Antibody Fv substitutions against a helix-turn-helix domain

The target is a helix-turn-helix domain from Eubacteriales.

Target sequence: MAKVMVEVKQVDLKTFRQMFGIPEHTVQRWVHTKNFPAYKLGQKWYVDLKAFEKWRETEHANSYKYA

Starting Fv, with heavy chain (HC) and light chain (LC) each numbered sequentially: VH: QVQLQQSGAELSKPGASVKMSCKASGYTFTDHDLHWIKQRPGQGLEWIGYIDPEEGAAEYNQNFKDKATLTADKSSSTAYMELSSLTSEDSAVYYCARLYGPFGYWGQGTTLTVSS VL: DIQLTQSPSSLAVSAGDNVTMSCKSSQSLAANSNGIYFFAWYQQKPGQSPKLLIYWASTLYSGVPDRFTGSGSGTDFTLTISRVQVEDLAIYYCHQGLSGHTFGGGTKLEIK

Predicted starting complex, target first:
Amino acid sequence: MAKVMVEVKQVDLKTFRQMFGIPEHTVQRWVHTKNFPAYKLGQKWYVDLKAFEKWRETEHANSYKYA
Amino acid sequence: QVQLQQSGAELSKPGASVKMSCKASGYTFTDHDLHWIKQRPGQGLEWIGYIDPEEGAAEYNQNFKDKATLTADKSSSTAYMELSSLTSEDSAVYYCARLYGPFGYWGQGTTLTVSS
Amino acid sequence: DIQLTQSPSSLAVSAGDNVTMSCKSSQSLAANSNGIYFFAWYQQKPGQSPKLLIYWASTLYSGVPDRFTGSGSGTDFTLTISRVQVEDLAIYYCHQGLSGHTFGGGTKLEIK
């Protein structure tokens, strides 16, 4: 059986907010955080969803993920 | 660990108001919307609305905009829901919850009984 | 307003059976062309709060057994439970979060 490639998905900021229930002010702070996995194409922000899941897993300020 | 601890059971009379609370811990309270859901005995789940705890802005299900008022106190990491003009139709378990993706989590519920 | 219709309303099966239940939305639940559906499945056992099983139609929530499978797209979604166990006795609710929030009426699963 050939290995299935996991599709890396990128979503615009509006879709990202809806997916995770994140207020606009939080997302705006996150996209300006040094290691947050977002990038600009033109004037719009996009978030790499696979990288975001890893980013949340490694954020030291959010130890409550393990509770 | 994420916890949403809700206030205790309420017994109210028709026509009164009641205010219940949902205290969050284990995450940054102001980073996530907080939702409220109604469940009448033996019935399904009905979305009431959500609040942005940082800005205090709320969005409501049209059916609840004249019934429920959502507020938050970010200094205590506590969200509140006030129900007004109570009737027997308001007797239910009320949940606070984060509803999205890997952040999904529900409080234990607050039982409201409106007795005539 | 987006309506969700669950079927069947109830079913009873023997432990070890495979079960399928469905949820139909009055509108497509896709946000954009990205293939993300704002659709989830919840389990509510007697006397407990609802618990998330599956989000974005097919993504398994952390700690949920992989015998739970979500599938579907657009307006038609399915929850499949393989090798049903006694502890799966619950009411299962679907949920949409695309425009406002709506829950389905529930499917009650009983184990003989």

Every structure and binding outcome here is a computed prediction, and nothing is measured.

1. The HC E54T plus LC N32R/W56Y/G97L mutant is built from the starting sequence, and it is predicted to be the weaker binder. Before the change, LC W56 lies against target M19 and F20 and hydrogen bonds to the M19 backbone, while HC E54 rests on target H25. LC N32 and G97 graze target T15 and Q18, respectively. The mutant cannot be placed reliably on the target, so contacts do not explain the loss. The starting sequence remains the parent sequence.

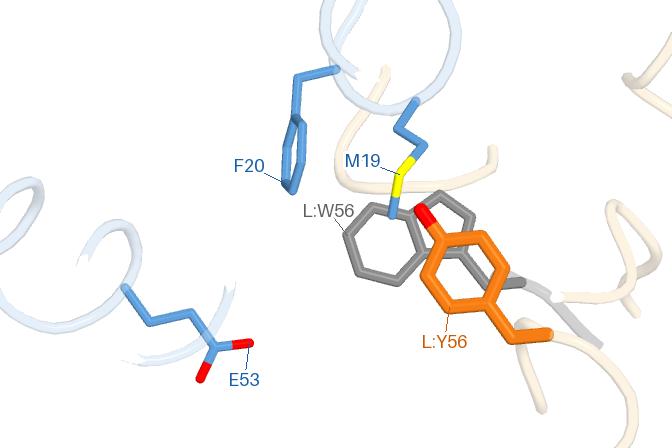
LC W56Y, with the old side chain in gray, the new one in orange, and target M19, F20 and E53 in blue. Only one of the repeated predictions is pictured each time, with dashes for its possible hydrogen bonds; the text counts only contacts that most of the models share.

2. HC D33S/E54L/E55D plus LC N32S: no predicted change from the parent sequence. HC S33 lacks the backbone hydrogen bond that D33 makes with target G21. HC L54 still meets target H25, but HC D55 and LC S32 have no lasting partner. As the Fv repositions, HC D31 gains a backbone hydrogen bond to target T26, and HC Y100 trades target Q18 and M19 for R56. Gains may offset losses, and the substitutions are not kept.

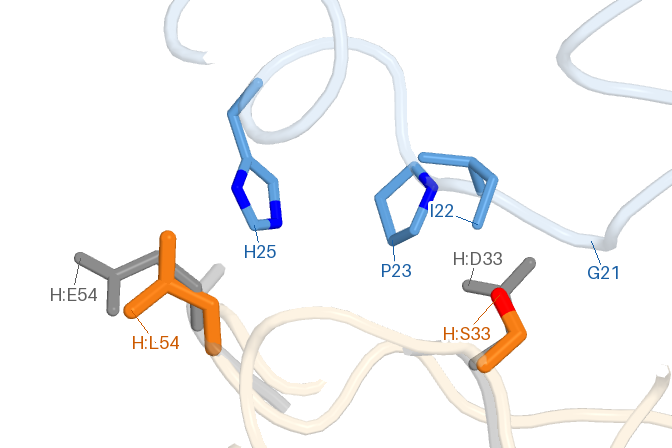
HC D33S/E54L with target G21, I22, P23 and H25.

3. The HC D31S/G101P mutant is expected to grip the target less tightly. In the parent sequence, HC D31 touches target T26 and forms a salt bridge with R29 on the same helix, while HC G101 skims target M19. The mutant gives no dependable complex to inspect. Serine cannot supply the charge, and proline restricts a backbone that glycine leaves flexible, so either substitution could be responsible. Both are dropped.

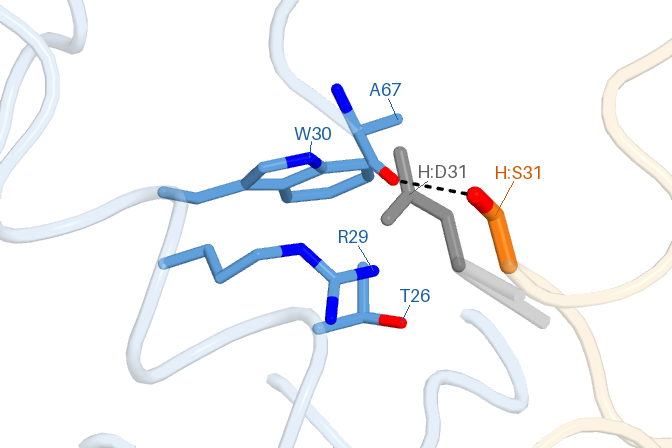
HC D31S with target T26, R29 and W30.

4. With LC W56V, modelled binding rises. In CDR-L2, valine keeps the contact with target M19 but gives up the indole's backbone hydrogen bond and its contact with target F20. The Fv settles differently: HC D31 gains a backbone hydrogen bond to target T26, HC H32 meets target W30, and HC D33 closes against target G21, although HC Y100 leaves target Q18. The benefit may therefore be indirect, with the smaller side chain letting CDR-H1 seat better. This mutant becomes the parent sequence.

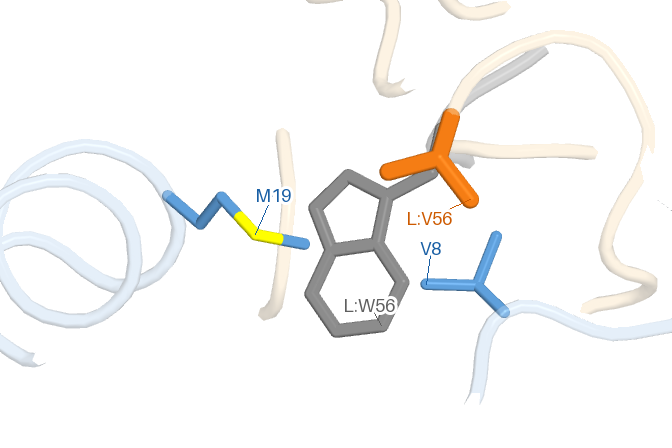
LC W56V with target V8 and M19, the old binder overlaid on the new pose.

5. The HC E55Y plus LC A31N mutant is predicted to engage the target about as strongly as the parent sequence does. HC Y55 in CDR-H2 lies against target H25, as the glutamate does. LC N31 adds a hydrogen bond to target T15 where alanine has no stable contact, and the binding orientation changes. The new bond may only repay the cost of taking polar groups out of water. Neither substitution is carried forward.

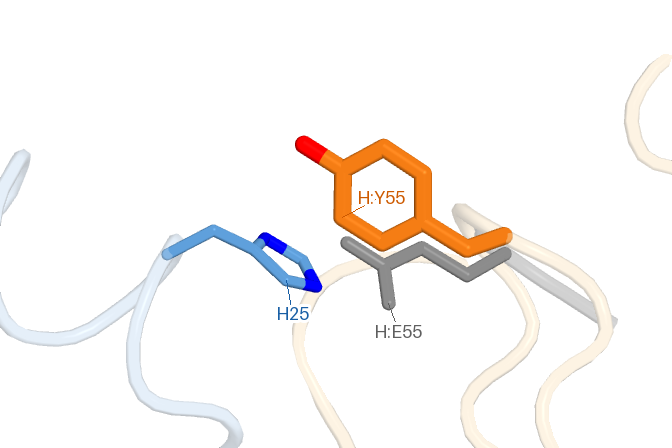
HC E55Y with target H25.

6. The HC G26T/Y100S plus LC F38Q/S62T mutant, built from the parent sequence, is the weaker binder by prediction. HC Y100 in CDR-H3 spans target F20, E53 and R56 and hydrogen bonds to E53, whereas serine only brushes target M19 and F20. LC Q38 loses the phenylalanine's contact with target Q18, and in the altered complex the backbones of LC G97 and L98 release Q18 too. HC T26 has no regular partner. New hydrogen bonds, from LC Q38 to the target M19 backbone and LC T62 to target R56, apparently cannot replace two aromatic rings, though no substitution is isolated. The parent sequence stands.

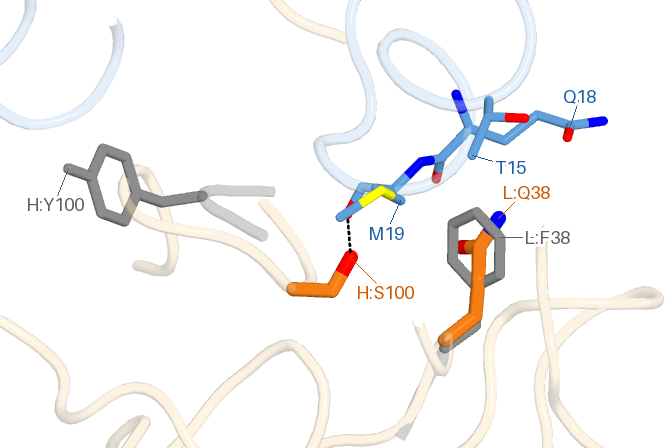
HC Y100S and LC F38Q with target T15, Q18 and M19, the old binder overlaid on the new pose.

7. HC D33N plus LC L98F: computed binding is about level with the parent sequence. HC N33 keeps the backbone pairing with target G21 and the contact with P23, and adds another hydrogen bond to the G21 backbone. LC F98 holds target Q18 through its main chain, as leucine does. Reliance on backbone atoms probably explains the tolerance at both sites. The parent sequence is unchanged.

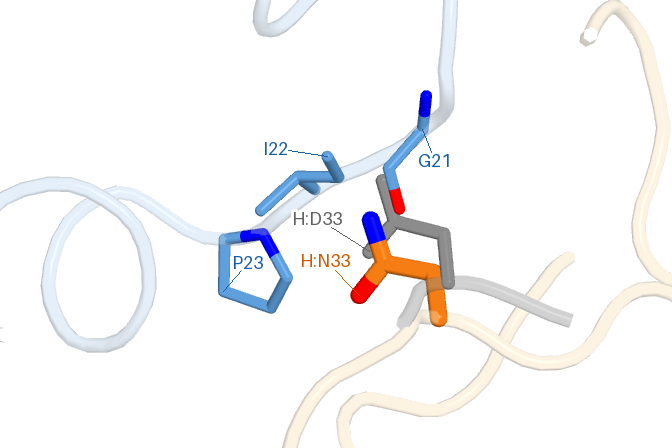
HC D33N with target G21, I22 and P23.

8. The HC R98G plus LC V56H mutant grips the target less tightly in the model. Glycine removes a positive charge near target R56, and LC H56 reaches target F20 and hydrogen bonds to the M19 backbone. Both look helpful locally, but the Fv moves: HC D33 loses its hold on target G21, and LC I36 leaves target V11. The arginine may support the shape of CDR-H3, or the histidine may favor a poorer orientation. Neither substitution is kept.

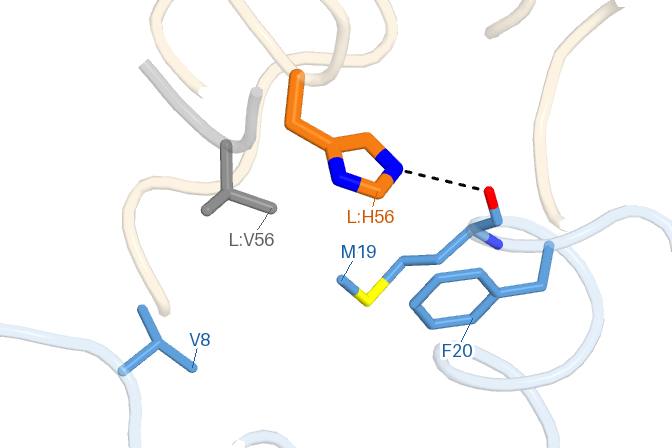
LC V56H with target V8, M19 and F20.

9. With HC P102I, predicted binding holds steady. Proline only skims target M19, while isoleucine lies among target F20, F52, E53 and R56. In the rearranged complex HC F103 picks up target I22 and W30, but HC H32 loses W30. The added burial of CDR-H3 may be offset by that loss or by giving up proline's rigidity. The parent sequence keeps proline.

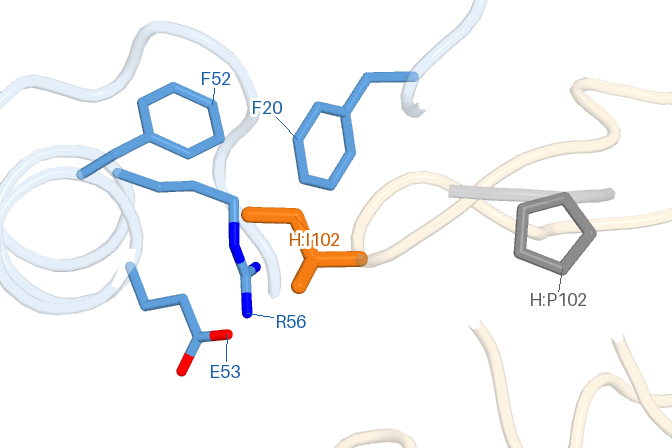
HC P102I with target F20, F52, E53 and R56, the old binder overlaid on the new pose.

10. The HC H32Y/E55Y mutant is predicted to engage the target more strongly than the parent sequence does. The Fv adjusts its seating, and HC Y32 reaches target I22 as well as the W30 that histidine touches. A larger aromatic ring plausibly suits this hydrophobic pair. HC Y55 stays on target H25. Since E55Y brings no evident gain in mutant 5, H32Y is the likelier contributor, but it is not tested alone. The double mutant becomes the parent sequence.

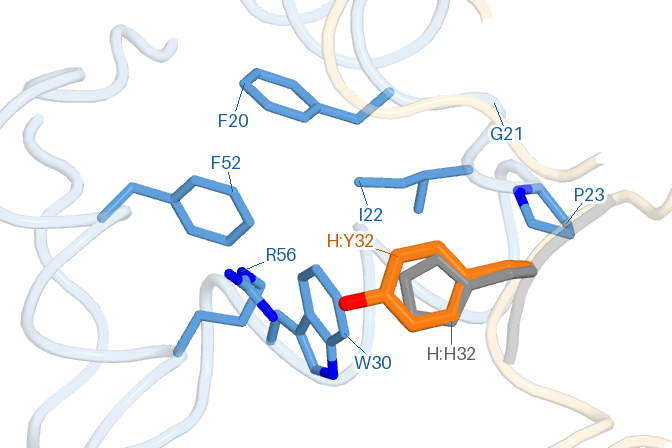
HC H32Y with target residues including F20, I22 and W30.

11. The HC Y55V plus LC G35M mutant is built from this new parent sequence, and its computed binding is neither clearly stronger nor weaker. HC V55 retains only a glancing contact with target H25. LC M35 finds no consistent partner where glycine grazes target V6, and LC Y37 meets target M19 as the Fv moves. A ring at HC 55 seems dispensable, unless that new contact masks its loss. The mutant is set aside.

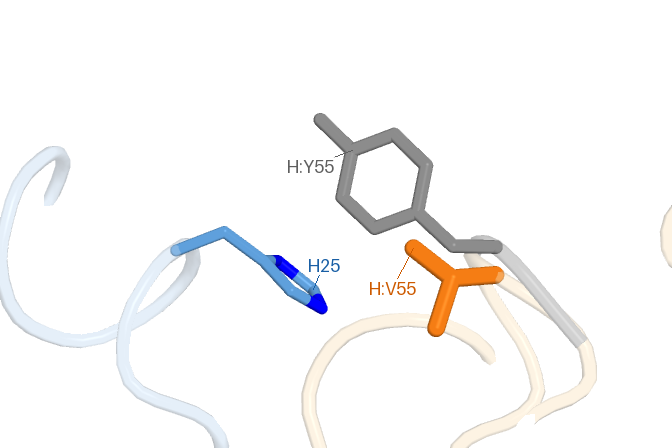
HC Y55V with target H25.

12. HC L99F plus LC G97L: a large predicted regression from the parent sequence. HC F99 touches the same target residues as leucine, F20 and G21. LC L97, however, loses glycine's backbone hydrogen bond to target Q18 and only brushes Q18 and M19. The displaced Fv also loses contacts of HC D31 with target W30 and HC D33 with target G21. Extra bulk in either CDR3 may wedge the surfaces apart. Both substitutions are discarded.

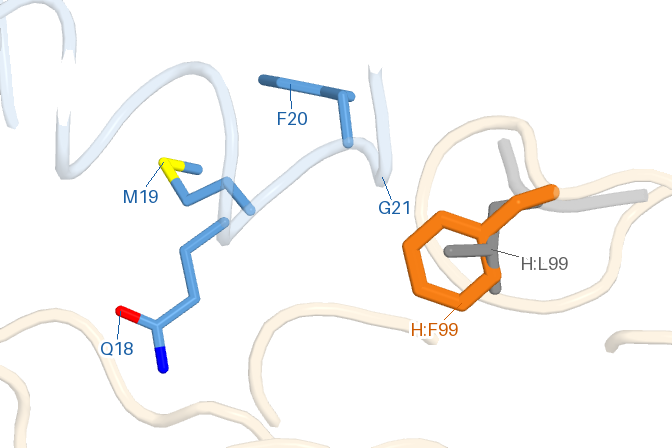
HC L99F with target Q18, M19, F20 and G21, the old binder overlaid on the new pose.

13. The HC E54M plus LC I36V/V56W/L98F mutant is expected to grip the target more tightly. LC V36 meets target T15 and M19, where isoleucine meets V8 and V11. The restored LC W56 covers target V4, M5 and M19, a hydrophobic group of which valine only grazes M19. In CDR-L1, LC N32 gains a hydrogen bond to target T15, and LC N34 gains contact with target V11 and a bond to the D12 backbone. HC M54 and LC F98 preserve the contacts with target H25 and Q18, respectively. Tryptophan now has partly different neighbors, which may reconcile this result with mutant 4, but no single substitution can take the credit. All four enter the parent sequence.

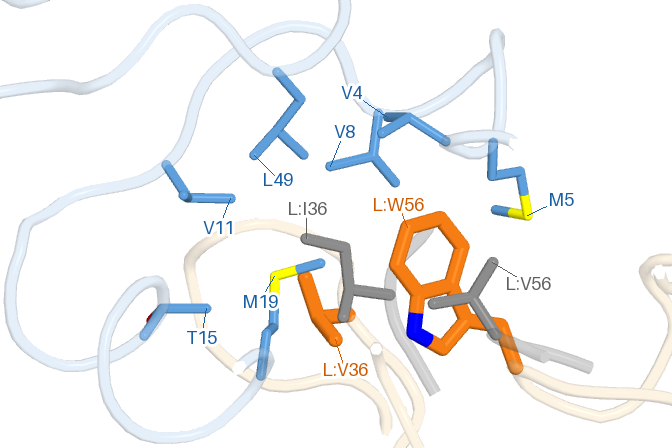
LC I36V/V56W with target V4, M5, V8, V11, T15 and M19.

14. With LC N34Q, modelled binding drops. Glutamine keeps the hydrogen bonds to target T15 and the D12 backbone and adds one to the Q10 backbone, but no longer sits snugly against T15. The complex readjusts, bringing LC W56 onto target F20 and breaking the bond between HC Y100 and target E53. The extra methylene may push the Fv off its preferred seating, at a cost greater than the local gain. Asparagine stays.

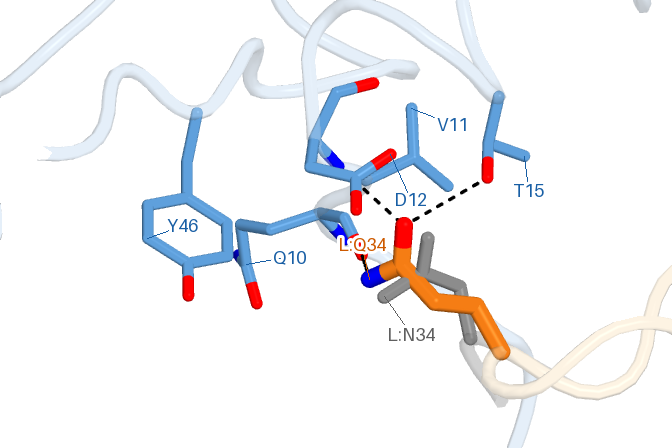
LC N34Q with target Q10, V11, D12 and T15.

15. The HC D33E plus LC F98Y mutant is computed to engage the target about as strongly as the parent sequence does. HC E33 reproduces aspartate's backbone bond to target G21 and its contact with P23, again suggesting that the main chain matters most here. LC Y98 loses its hydrogen bond to target Q18 and keeps only a faint contact, without an evident net penalty. Neither substitution is adopted.

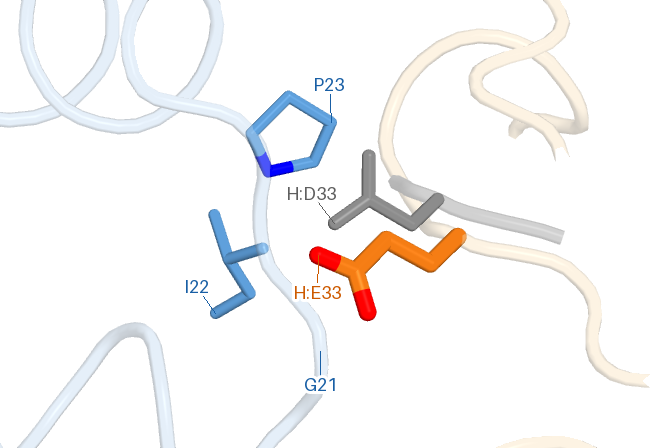
HC D33E with target G21, I22 and P23.

16. The HC Y32W plus LC Y55I mutant, built from the parent sequence, is predicted to be neither appreciably stronger nor weaker. HC W32 keeps target I22 and W30 and extends to F20 and R56. In the framework, LC I55 swaps a marginal contact with target M5 for one with V4. Tyrosine at HC 32 may already capture most of what this patch offers. The parent sequence is retained.

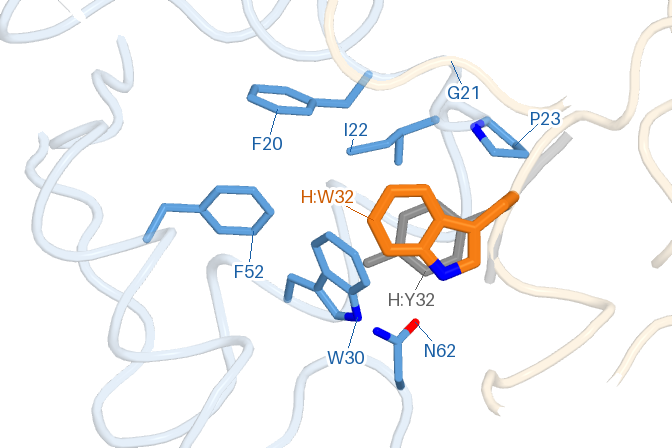
HC Y32W with target residues including F20, I22 and W30.

17. HC F29I/D31W: a large regression from the parent sequence in predicted binding. HC W31 keeps the backbone bond to target T26 and lies against T26, R29 and W30, but the salt bridge to R29 is gone. HC L99 loses target F20 and G21, and HC Y100 loses its bond to target E53, although HC P102 and F103 gain contact with F20. The missing charge is a plausible cause. HC 29 has no persistent target contact in either form, but isoleucine could also disturb the support beneath CDR-H1. Both substitutions are dropped.

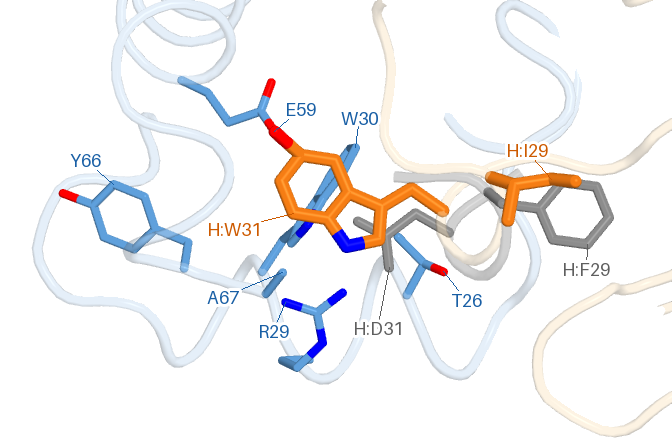
HC F29I/D31W with target residues including T26, R29 and W30.

The best design is mutant 13, which differs from the start by HC H32Y/E54M/E55Y and LC I36V/L98F, with LC 56 back at tryptophan. It is predicted to bind far better than the starting Fv, and its interface is modelled with confidence.

Final sequence: VH: QVQLQQSGAELSKPGASVKMSCKASGYTFTDYDLHWIKQRPGQGLEWIGYIDPMYGAAEYNQNFKDKATLTADKSSSTAYMELSSLTSEDSAVYYCARLYGPFGYWGQGTTLTVSS VL: DIQLTQSPSSLAVSAGDNVTMSCKSSQSLAANSNGVYFFAWYQQKPGQSPKLLIYWASTLYSGVPDRFTGSGSGTDFTLTISRVQVEDLAIYYCHQGFSGHTFGGGTKLEIK

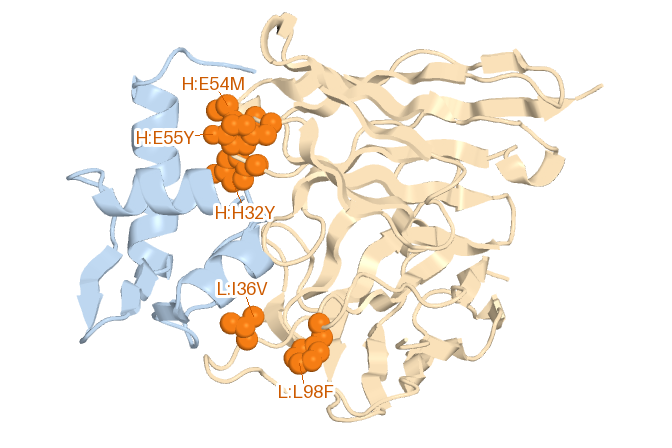
The whole final complex, with the target in pale blue, the binder in pale orange and side chains that differ from the start as orange spheres.

Against this target, the predictions favor a binder that surrounds the stretch from Q18 to P23 with backbone hydrogen bonds and well-sized nonpolar side chains. HC D33 and G101 pair with the backbones of target G21 and M19, respectively, while LC G97 and F98 bond to target Q18. HC L99 covers target F20 and G21, and HC Y100 links target F20 to E53 and R56 with a side chain that is both aromatic and polar. Alongside, the models favor aspartate at HC 31 for target R29 and a large aromatic at HC 32 for target I22 and W30.

On the light chain, the favored arrangement gathers hydrophobic V36, F38 and W56 around target M19, though the value of tryptophan depends on context. LC N34, facing target V11, D12 and T15, is preferred to the longer glutamine. HC D52 hydrogen bonds to target H25, while the neighboring HC 54 and 55 appear tolerant of varied side chains, as do HC 33 and LC 98.

The predictions caution against added bulk at HC 99 and LC 97, loss of the acid at HC 31, loss of the rings at HC 100 and LC 38, and the backbone-altering HC R98G and G101P, although each of these is seen only in combination with other substitutions. An added local contact is not enough for a predicted gain, especially when it unseats another loop.